Recognition of Paenibacillus PqqD by a nanobody

A phenylalanine, the only aromatic residue of the site, lay among aliphatic and acidic neighbours on the strands of coenzyme PQQ synthesis protein D (PqqD) from Paenibacillus. This surface was the target for a nanobody. All structures and outcomes described here were computed, and none came from experiment.

Target: MASYIHKEKFEVLELDGESVILNADAFMVTTLNEVGSFCWSLLHEPCTIRQMIQTVQTHYAVEDESIEQDIEQFVTHLMDCGLIRHAS

Starting nanobody: QVQLQESGGGLVQAGGSLRLSCAASGRTFGIILVGWFRQAPGKEREFVAAILWPFGITYDADSVKGRFAISRDNAKNTVYLQMNSLKPEDTAVYYCAALILYKEGTGDPYNPYWGQGTQVTVSS

Modelled complex:
């Protein structure tokens, strides 16, 4: 199972209740809604997609299968943006 | 939608100083990051400095650290680049750039708005 961790160099700030990840060197920002910000916080340590899904489901008391697809797409998006990496 | 106008460029002797200005106009709501890039002839554009608009936190390239300082004037929607101890290697066209973030879902504004550029020439 692949695990993921965020890269350490990005700053996170709050704007109007949403989190913003800043990569100033690349002149790039990424916004996160509430659930995305929660998932980002889990990525301070190595985390698999399965662990992330289970943690989100427990935290928000949801069993909706659509959350699984949303989390998978979220992780893919963060990988594509260069914000997270595979944990070694 | 947003327009960026640089000014303050010119010819200066090595060791001299210049202050560049970047005035933002038009739809400026949501500016999150404003910065300066430069491009010398035959080289790729390179990052110089940036300021995180909401908090005033600044970031400098190593090549200009200690010599250049970025700052802002919120009331005028203007960013400044103070350039001191100028060297011939600083000769370039300097571009202002801005990232604007709208409050609408998750978004990734990867396409900065750019000014037209202002020439800085440092003679030896």
């Amino acid at each position: 199972m692949a695990s993921y961790i965020h890269k350490e160099k990005f700053e996170v700030l709050e704007l109007d209740g949403e989190s913003v990840i800043l990569n100033a060197d690349a002149f790039m920002v990424t916004t996160l809604n509430e659930v995305g910000s929660f998932c980002w916080s889990l990525l301070h340590e190595p985390c698999t997609i399965r662990q992330m899904i289970q943690t989100v489901q427990t935290h928000y008391a949801v069993e909706d299968e659509s959350i699984e697809q949303d989390i998978e797409q979220f992780v893919t998006h963060l990988m594509d943006c260069g914000l997270i990496r595979h944990a070694s | 939608q947003v327009q960026l106008q640089e000014s303050g460029g010119g010819l200066v002797q090595a060791g001299g100083s210049l202050r560049l200005s970047c005035a933002a106009s038009g739809r400026t709501f949501g500016i999150i990051l404003v910065g300066w890039f430069r491009q010398a002839p035959g080289k790729e554009r390179e990052f110089v400095a940036a300021i995180l608009w909401p908090f005033g936190i600044t970031y400098d390239a190593d090549s200009v650290k200690g010599r250049f300082a970025i700052s802002r004037d919120n009331a005028k929607n203007t960013v400044y680049l103070q350039m001191n101890s100028l060297k011939p290697e600083d000769t370039a066209v300097y571009y202002c750039a801005a990232l604007i973030l709208y409050k609408e879902g998750t978004g990734d504004p990867y396409n900065p708005y750019w000014g037209q550029g202002t020439q800085v020439t440092v003679s030896s």

Numbering is sequential along each chain; residues cited with numbers up to 31 are the target's, and the rest are the binder's. At the outset, binder Leu33, Phe37, Ala97, Leu99 and Pro112 surrounded target Phe27, while CDR2 covered Leu13, Leu15 and Leu22. Each mutant was made from, and compared with, the best design so far, called the template.

(1) The p.Ile57Lys/Tyr59Leu/Thr106Gln mutant, modelled with the target, was seemingly a weaker binder. It could not be placed reliably. In CDR2, Tyr59 had hydrogen-bonded to target Glu11 and rested against Leu22 and Ala24, whereas Ile57 and Thr106 had made little contact. Leucine cannot form that bond, which may have contributed.

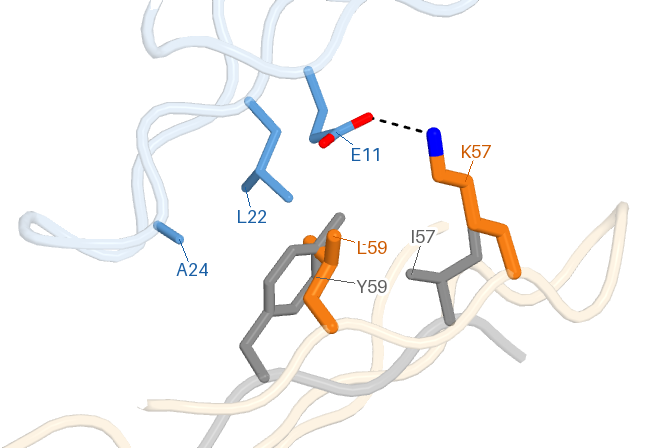
Changes p.Tyr59Leu/Ile57Lys near target Glu11, Leu22 and Ala24, with old side chains gray, new ones orange and target residues blue. Here and below, any dashes link polar atoms that lie close in one sampled model; some don't hold up in repeat predictions, and the text doesn't count them.

(2) Here p.Ile32Val/Leu52Ile/Lys103Arg raised predicted binding, and the mutant became the template. In CDR1, position 32 moved from target Val29 to Leu22. In CDR2, Ile52 kept Leu22 and exchanged Leu13 for Glu11 and Ala24, while Arg103, like the lysine, had no steady partner. Leu33 gained Ala24 and Ala50 gained Phe27, so nonpolar repacking perhaps outweighed the loss of Tyr59's hydrogen bond.

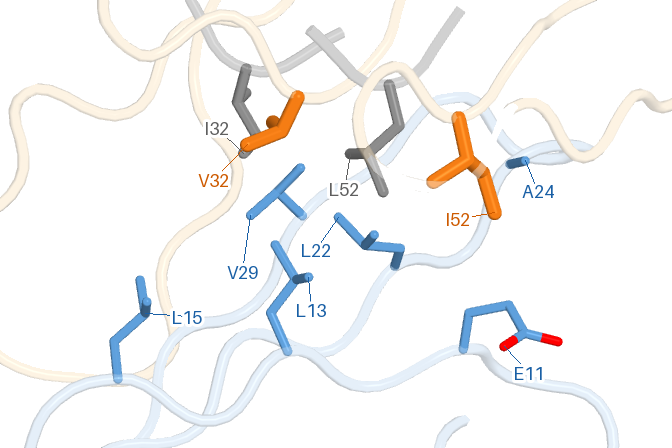
Changes p.Leu52Ile/Ile32Val with target Glu11, Leu13, Leu22, Ala24 and Val29.

(3) The changes p.Val34Tyr/Gly35Arg/Leu99Gly were predicted to make the nanobody bind far worse. No credible complex emerged. Glycine removed a CDR3 side chain that had covered target Phe27, Met28 and Val29, while two bulky residues replaced small ones that had grazed Phe27. Either a cavity or crowding could have been responsible.

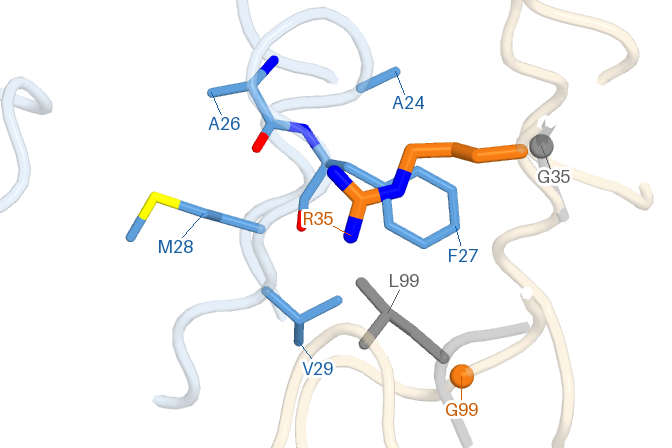
Changes p.Leu99Gly/Gly35Arg, laid onto the template's pose, near target Phe27, Met28 and Val29.

(4) The affinity of p.Pro54Val/Tyr59His/Gly107Lys was estimated to be close to that of the template, which was retained. Val54 kept the proline's contact with target Leu13, and His59 kept Ala24 while adding a hydrogen bond to Asp25. Lys107 lost the glycine's backbone bonds to Thr31, so gain and loss may have cancelled.

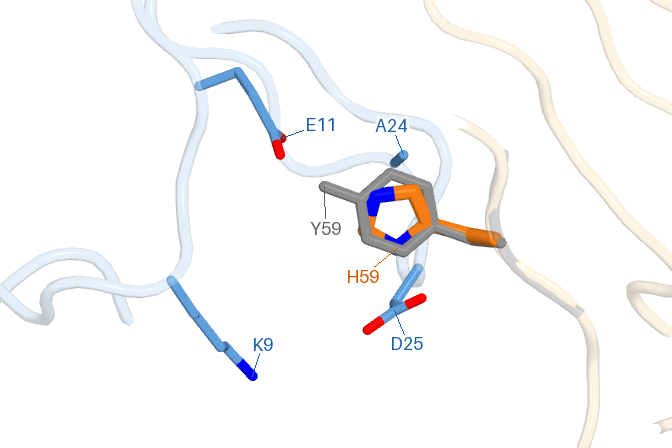
Change p.Tyr59His with target Glu11, Ala24 and Asp25.

(5) In the modelled complex, p.Ile52Val/Ala97Ser/Leu101Ile was seemingly no different as a binder, and the template stood. The shorter Val52 left target Glu11 and only brushed Leu22 and Ala24. Ser97 still met Phe27, and Ile101 traded Val20 and Thr31 for Val29. These conservative changes appeared tolerable together.

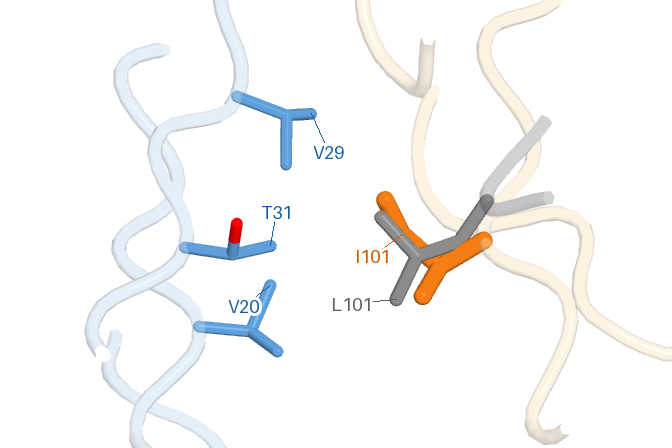
Change p.Leu101Ile with target Val20, Val29 and Thr31.

(6) Here p.Arg103Ser/Pro109Tyr/Tyr110Leu lowered computed binding. The mutant's placement was uncertain. Arg103 had lacked a stable contact, but Pro109 had lain against target Met28 and Tyr110 against Val29. Replacing both neighbours may have reshaped this stretch of CDR3.

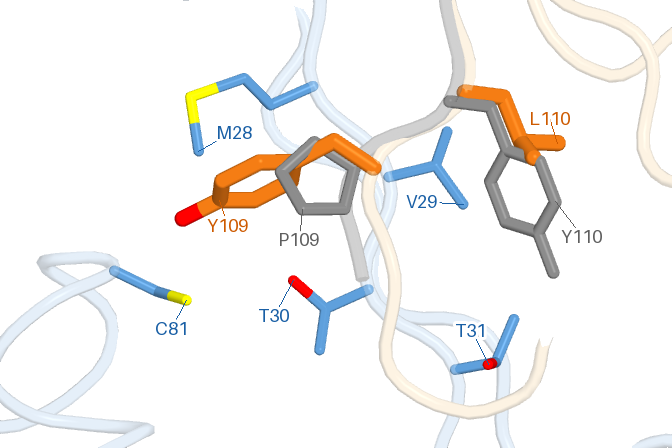
Changes p.Pro109Tyr/Tyr110Leu near target Met28, Val29 and Thr31.

(7) With p.Gly35Ile/Phe55Arg/Tyr110Val, the nanobody was expected to bind worse. Its position was again unresolved. Phe55 had covered target Glu11 and Leu13, Tyr110 had met Val29, and Gly35 had skimmed Phe27. Arginine might suit the glutamate but hardly the leucine, and isoleucine may have lacked room at position 35.

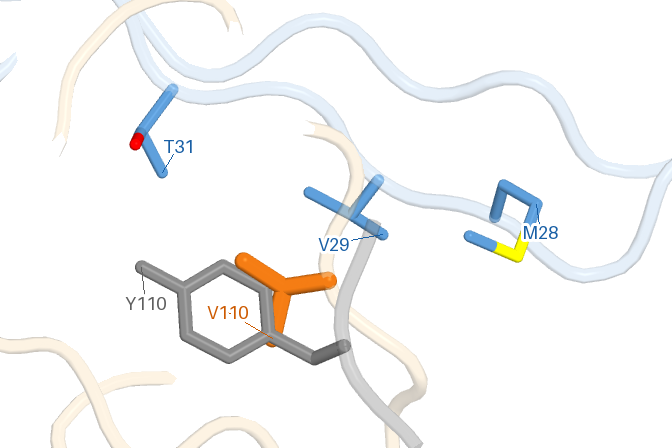
Change p.Tyr110Val near target Met28, Val29 and Thr31.

(8) The estimated affinity of p.Tyr59Phe/Gly107Glu/Pro109Asp was far below the template's. No dependable binding mode was found. Tyr59 had rested on target Ala24, Gly107 had bonded to Thr31, and Pro109 had touched Met28. Two new carboxylates may have been unwelcome at a site bearing Asp16 and Glu18.

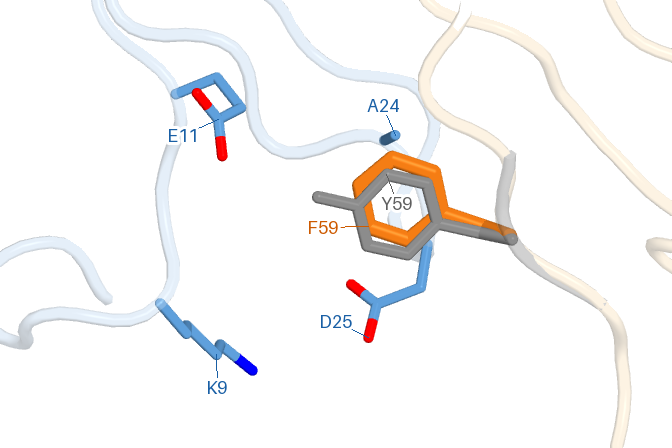
Change p.Tyr59Phe, laid onto the template's pose, near target Glu11, Ala24 and Asp25.

(9) The p.Val32Trp/Leu99Val/Tyr110Trp mutant was, as modelled, seemingly a much weaker binder. It had no convincing fit. Large indoles replaced the side chains on target Leu22 and Val29, and valine shortened the one spanning Phe27, Met28 and Val29. Shape could have suffered although the surface stayed nonpolar.

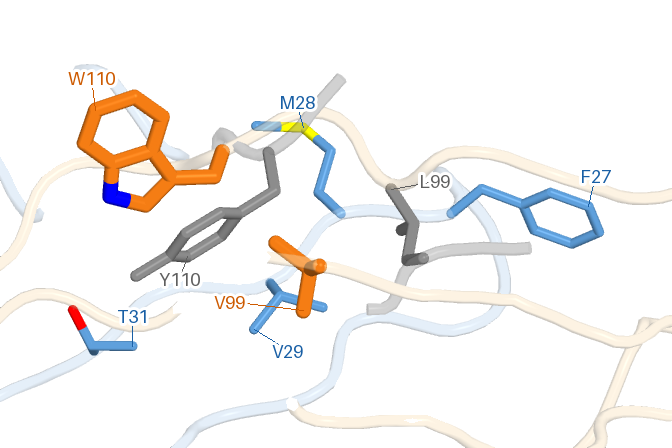
Changes p.Leu99Val/Tyr110Trp near target Phe27, Met28 and Val29.

(10) Here p.Leu33Phe/Ala97Gly/Arg103Lys sharply lowered predicted binding. The complex was poorly defined. Leu33 had fitted among target Ala24, Phe27 and Val29, and Ala97 had also met Phe27. Enlarging one and trimming the other probably disturbed that enclosure, while position 103 merely regained its original lysine.

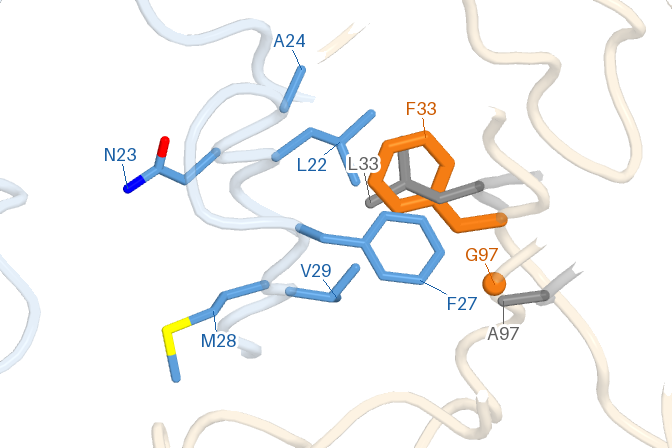
Changes p.Leu33Phe/Ala97Gly near target Ala24, Phe27 and Val29.

(11) The changes p.Phe55Leu/Leu99His/Tyr110Ser were computed to make the nanobody bind better, and were carried forward. Leu55 preserved the contacts with target Glu11 and Leu13. His99 gave up Met28 but stayed against Phe27 and Val29, and hydrogen-bonded to the Phe27 backbone, which a leucine side chain cannot do. Ser110 scarcely reached Val29, which Val32 now touched. The new bond was a plausible, though unisolated, source of the gain.

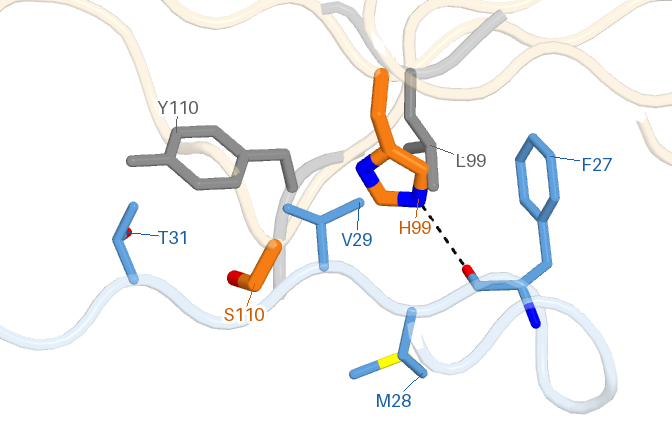
Changes p.Leu99His/Tyr110Ser with target Phe27, Met28 and Val29.

(12) For p.His99Ala/Leu101Val/Asn111Asp, affinity was estimated to be lower than the template's. Ala99 lost the bond to the target backbone and hardly reached Phe27 or Val29, and Val101 loosened the leucine's contact with Val20. Position 111 had no steady partner in either form. The shorter side chains probably left the interface underfilled.

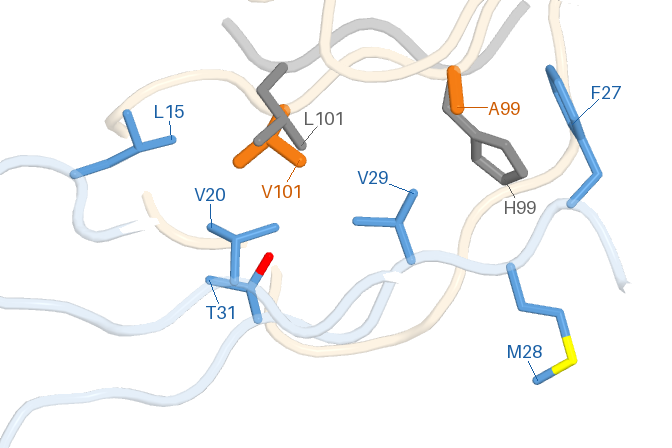
Changes p.Leu101Val/His99Ala with target Val20, Phe27 and Val29.

(13) Modelled with the target, p.Leu33Arg/Leu55Arg/Leu101Ile appeared a far weaker binder. No trustworthy arrangement resulted. Arginines replaced leucines facing target Ala24, Phe27 and Val29 (position 33) and Glu11 and Leu13 (position 55). Burying charge was a likelier cause than the change opposite Val20, since Ile101 had been tolerated in mutant 5.

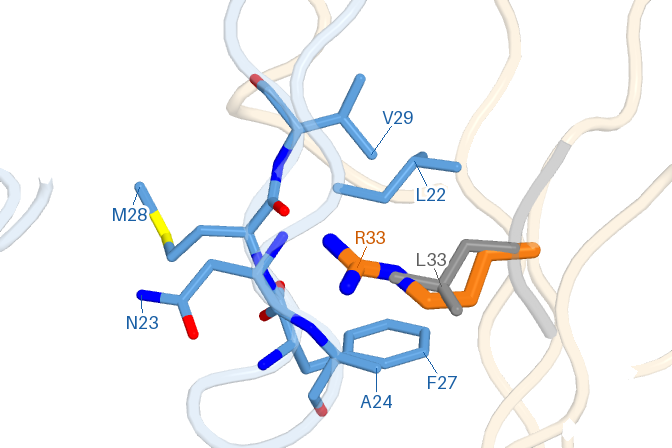
Change p.Leu33Arg, laid onto the template's pose, near target Ala24, Phe27 and Val29.

(14) Here p.Leu55Met/Asp108Ile/Pro109Gly raised modelled binding, giving a new template. Met55 kept target Glu11 and Leu13, and Gly109, like the proline, made only glancing contact. Asp108 had lacked a partner, but Ile108 lay against Leu15 and Glu18, with its backbone hydrogen-bonded to Glu18 and Thr31. Removing an acid near an acidic patch, perhaps aided by glycine's flexibility, may have let CDR3 settle.

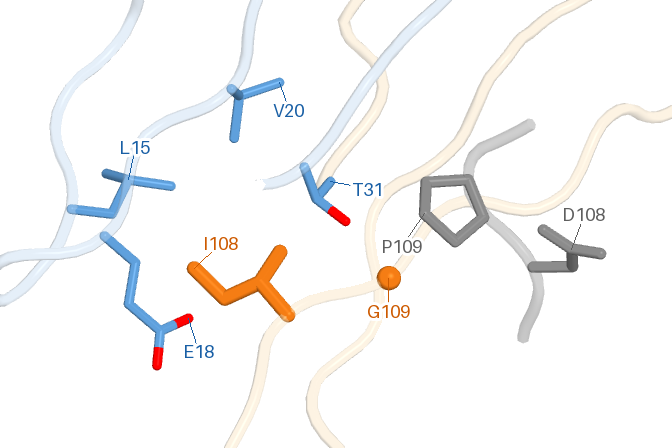
Changes p.Asp108Ile/Pro109Gly, with the old binder laid onto the new pose, near target Leu15, Glu18 and Thr31.

(15) With p.Val34Ala/Tyr102Phe/Pro112Leu, the nanobody was predicted to bind better, and this mutant became the template. Position 34 still only grazed target Phe27, and position 102 remained unengaged. Pro112 had by then lost contact with Phe27; Leu112 reached it, as did Ala50 once more. Fuller enclosure of the ring was a reasonable explanation.

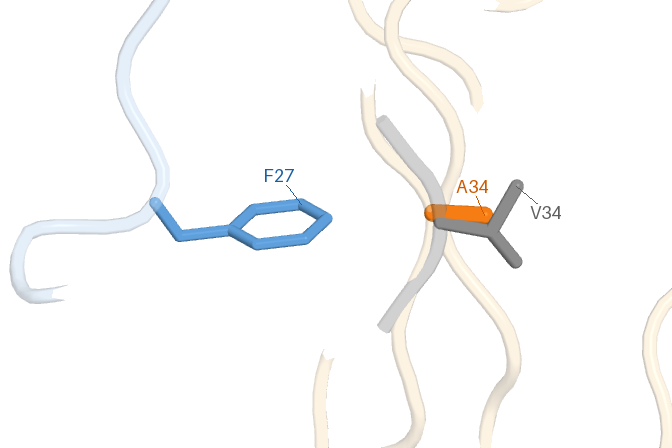
Change p.Val34Ala beside target Phe27.

(16) The affinity of p.Leu33Tyr/Ile52Pro/Leu101Val was estimated to be far lower than the template's. Tyr33 kept target Ala24, Phe27 and Val29 and added Leu22, Pro52 exchanged Ala24 for Leu22, and Val101 stayed on Val20. Met55 lost Leu13 and Ile108 lost Leu15, although Arg103 gained a salt bridge to Glu18. These shifts did not readily explain so large a fall.

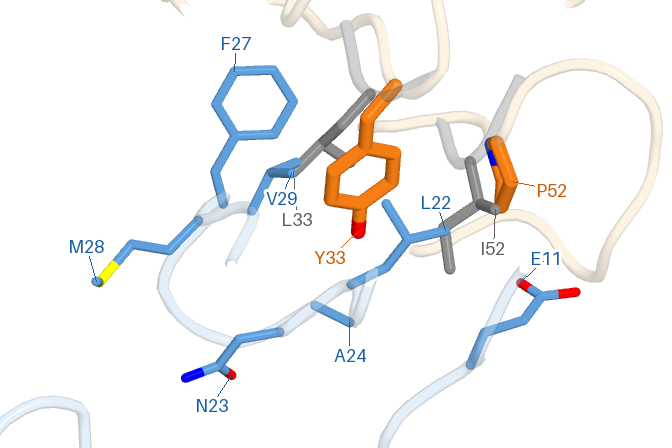
Changes p.Leu33Tyr/Ile52Pro with target Glu11, Leu22, Ala24, Phe27 and Val29.

(17) The p.Ala50Tyr/Ile108Arg/Ser110Met mutant was seemingly a weaker binder in the model. Tyr50 kept target Phe27 and added Ala24 and a hydrogen bond to Asp25, while Met110 closed onto Val29 and Thr31. Arg108 kept Leu15 and formed a salt bridge with Asp16, but the backbone bonds to Glu18 and Thr31 disappeared. Val32 also lost Val29, and Ile52 and Ile57 lost Glu11. The larger side chains may have displaced more useful contacts than they supplied.

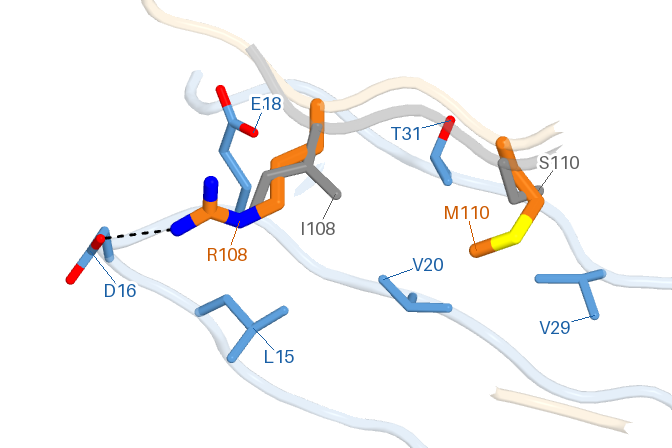
Changes p.Ile108Arg/Ser110Met with target Leu15, Asp16, Val29 and Thr31.

The best design was mutant 15, which also carried the changes of mutants 2, 11 and 14. It was predicted to bind far better than the starting nanobody, with moderate confidence in the modelled interface.

Final nanobody: QVQLQESGGGLVQAGGSLRLSCAASGRTFGIVLAGWFRQAPGKEREFVAAIIWPMGITYDADSVKGRFAISRDNAKNTVYLQMNSLKPEDTAVYYCAAHILFREGTGIGSNLYWGQGTQVTVSS

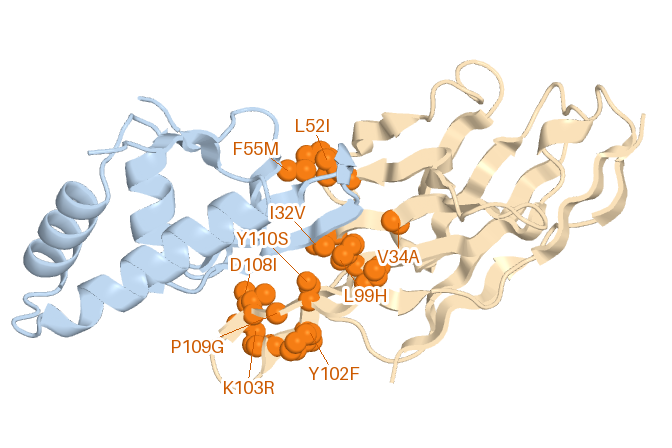
The final complex, with the target pale blue, the binder pale orange and side chains differing from the start as orange spheres.

Because changes came in groups, the preferences of single positions remained inferences. The predictions favored a close, largely nonpolar enclosure of target Phe27 by binder Leu33, Phe37, Ala50, Ala97 and Leu112, with His99 supplying both packing and a hydrogen bond to the target backbone. They favored aliphatic side chains along the strands: Val32 on target Leu22 and Val29, Ile52 on Glu11 and Ala24, Pro54 and Met55 on Leu13, Leu101 on Val20, and Ile108 on Leu15, its backbone bonded to Glu18 and Thr31. Arg103 paired with target Asp16 in the final model, but added salt bridges did not ensure a predicted gain.

The predictions disfavored mutants with aromatic or charged residues at binder position 33, bulk at 35, arginine at 55, side chains smaller than leucine at 99, or new acids in CDR3. At position 110, only serine accompanied an improvement.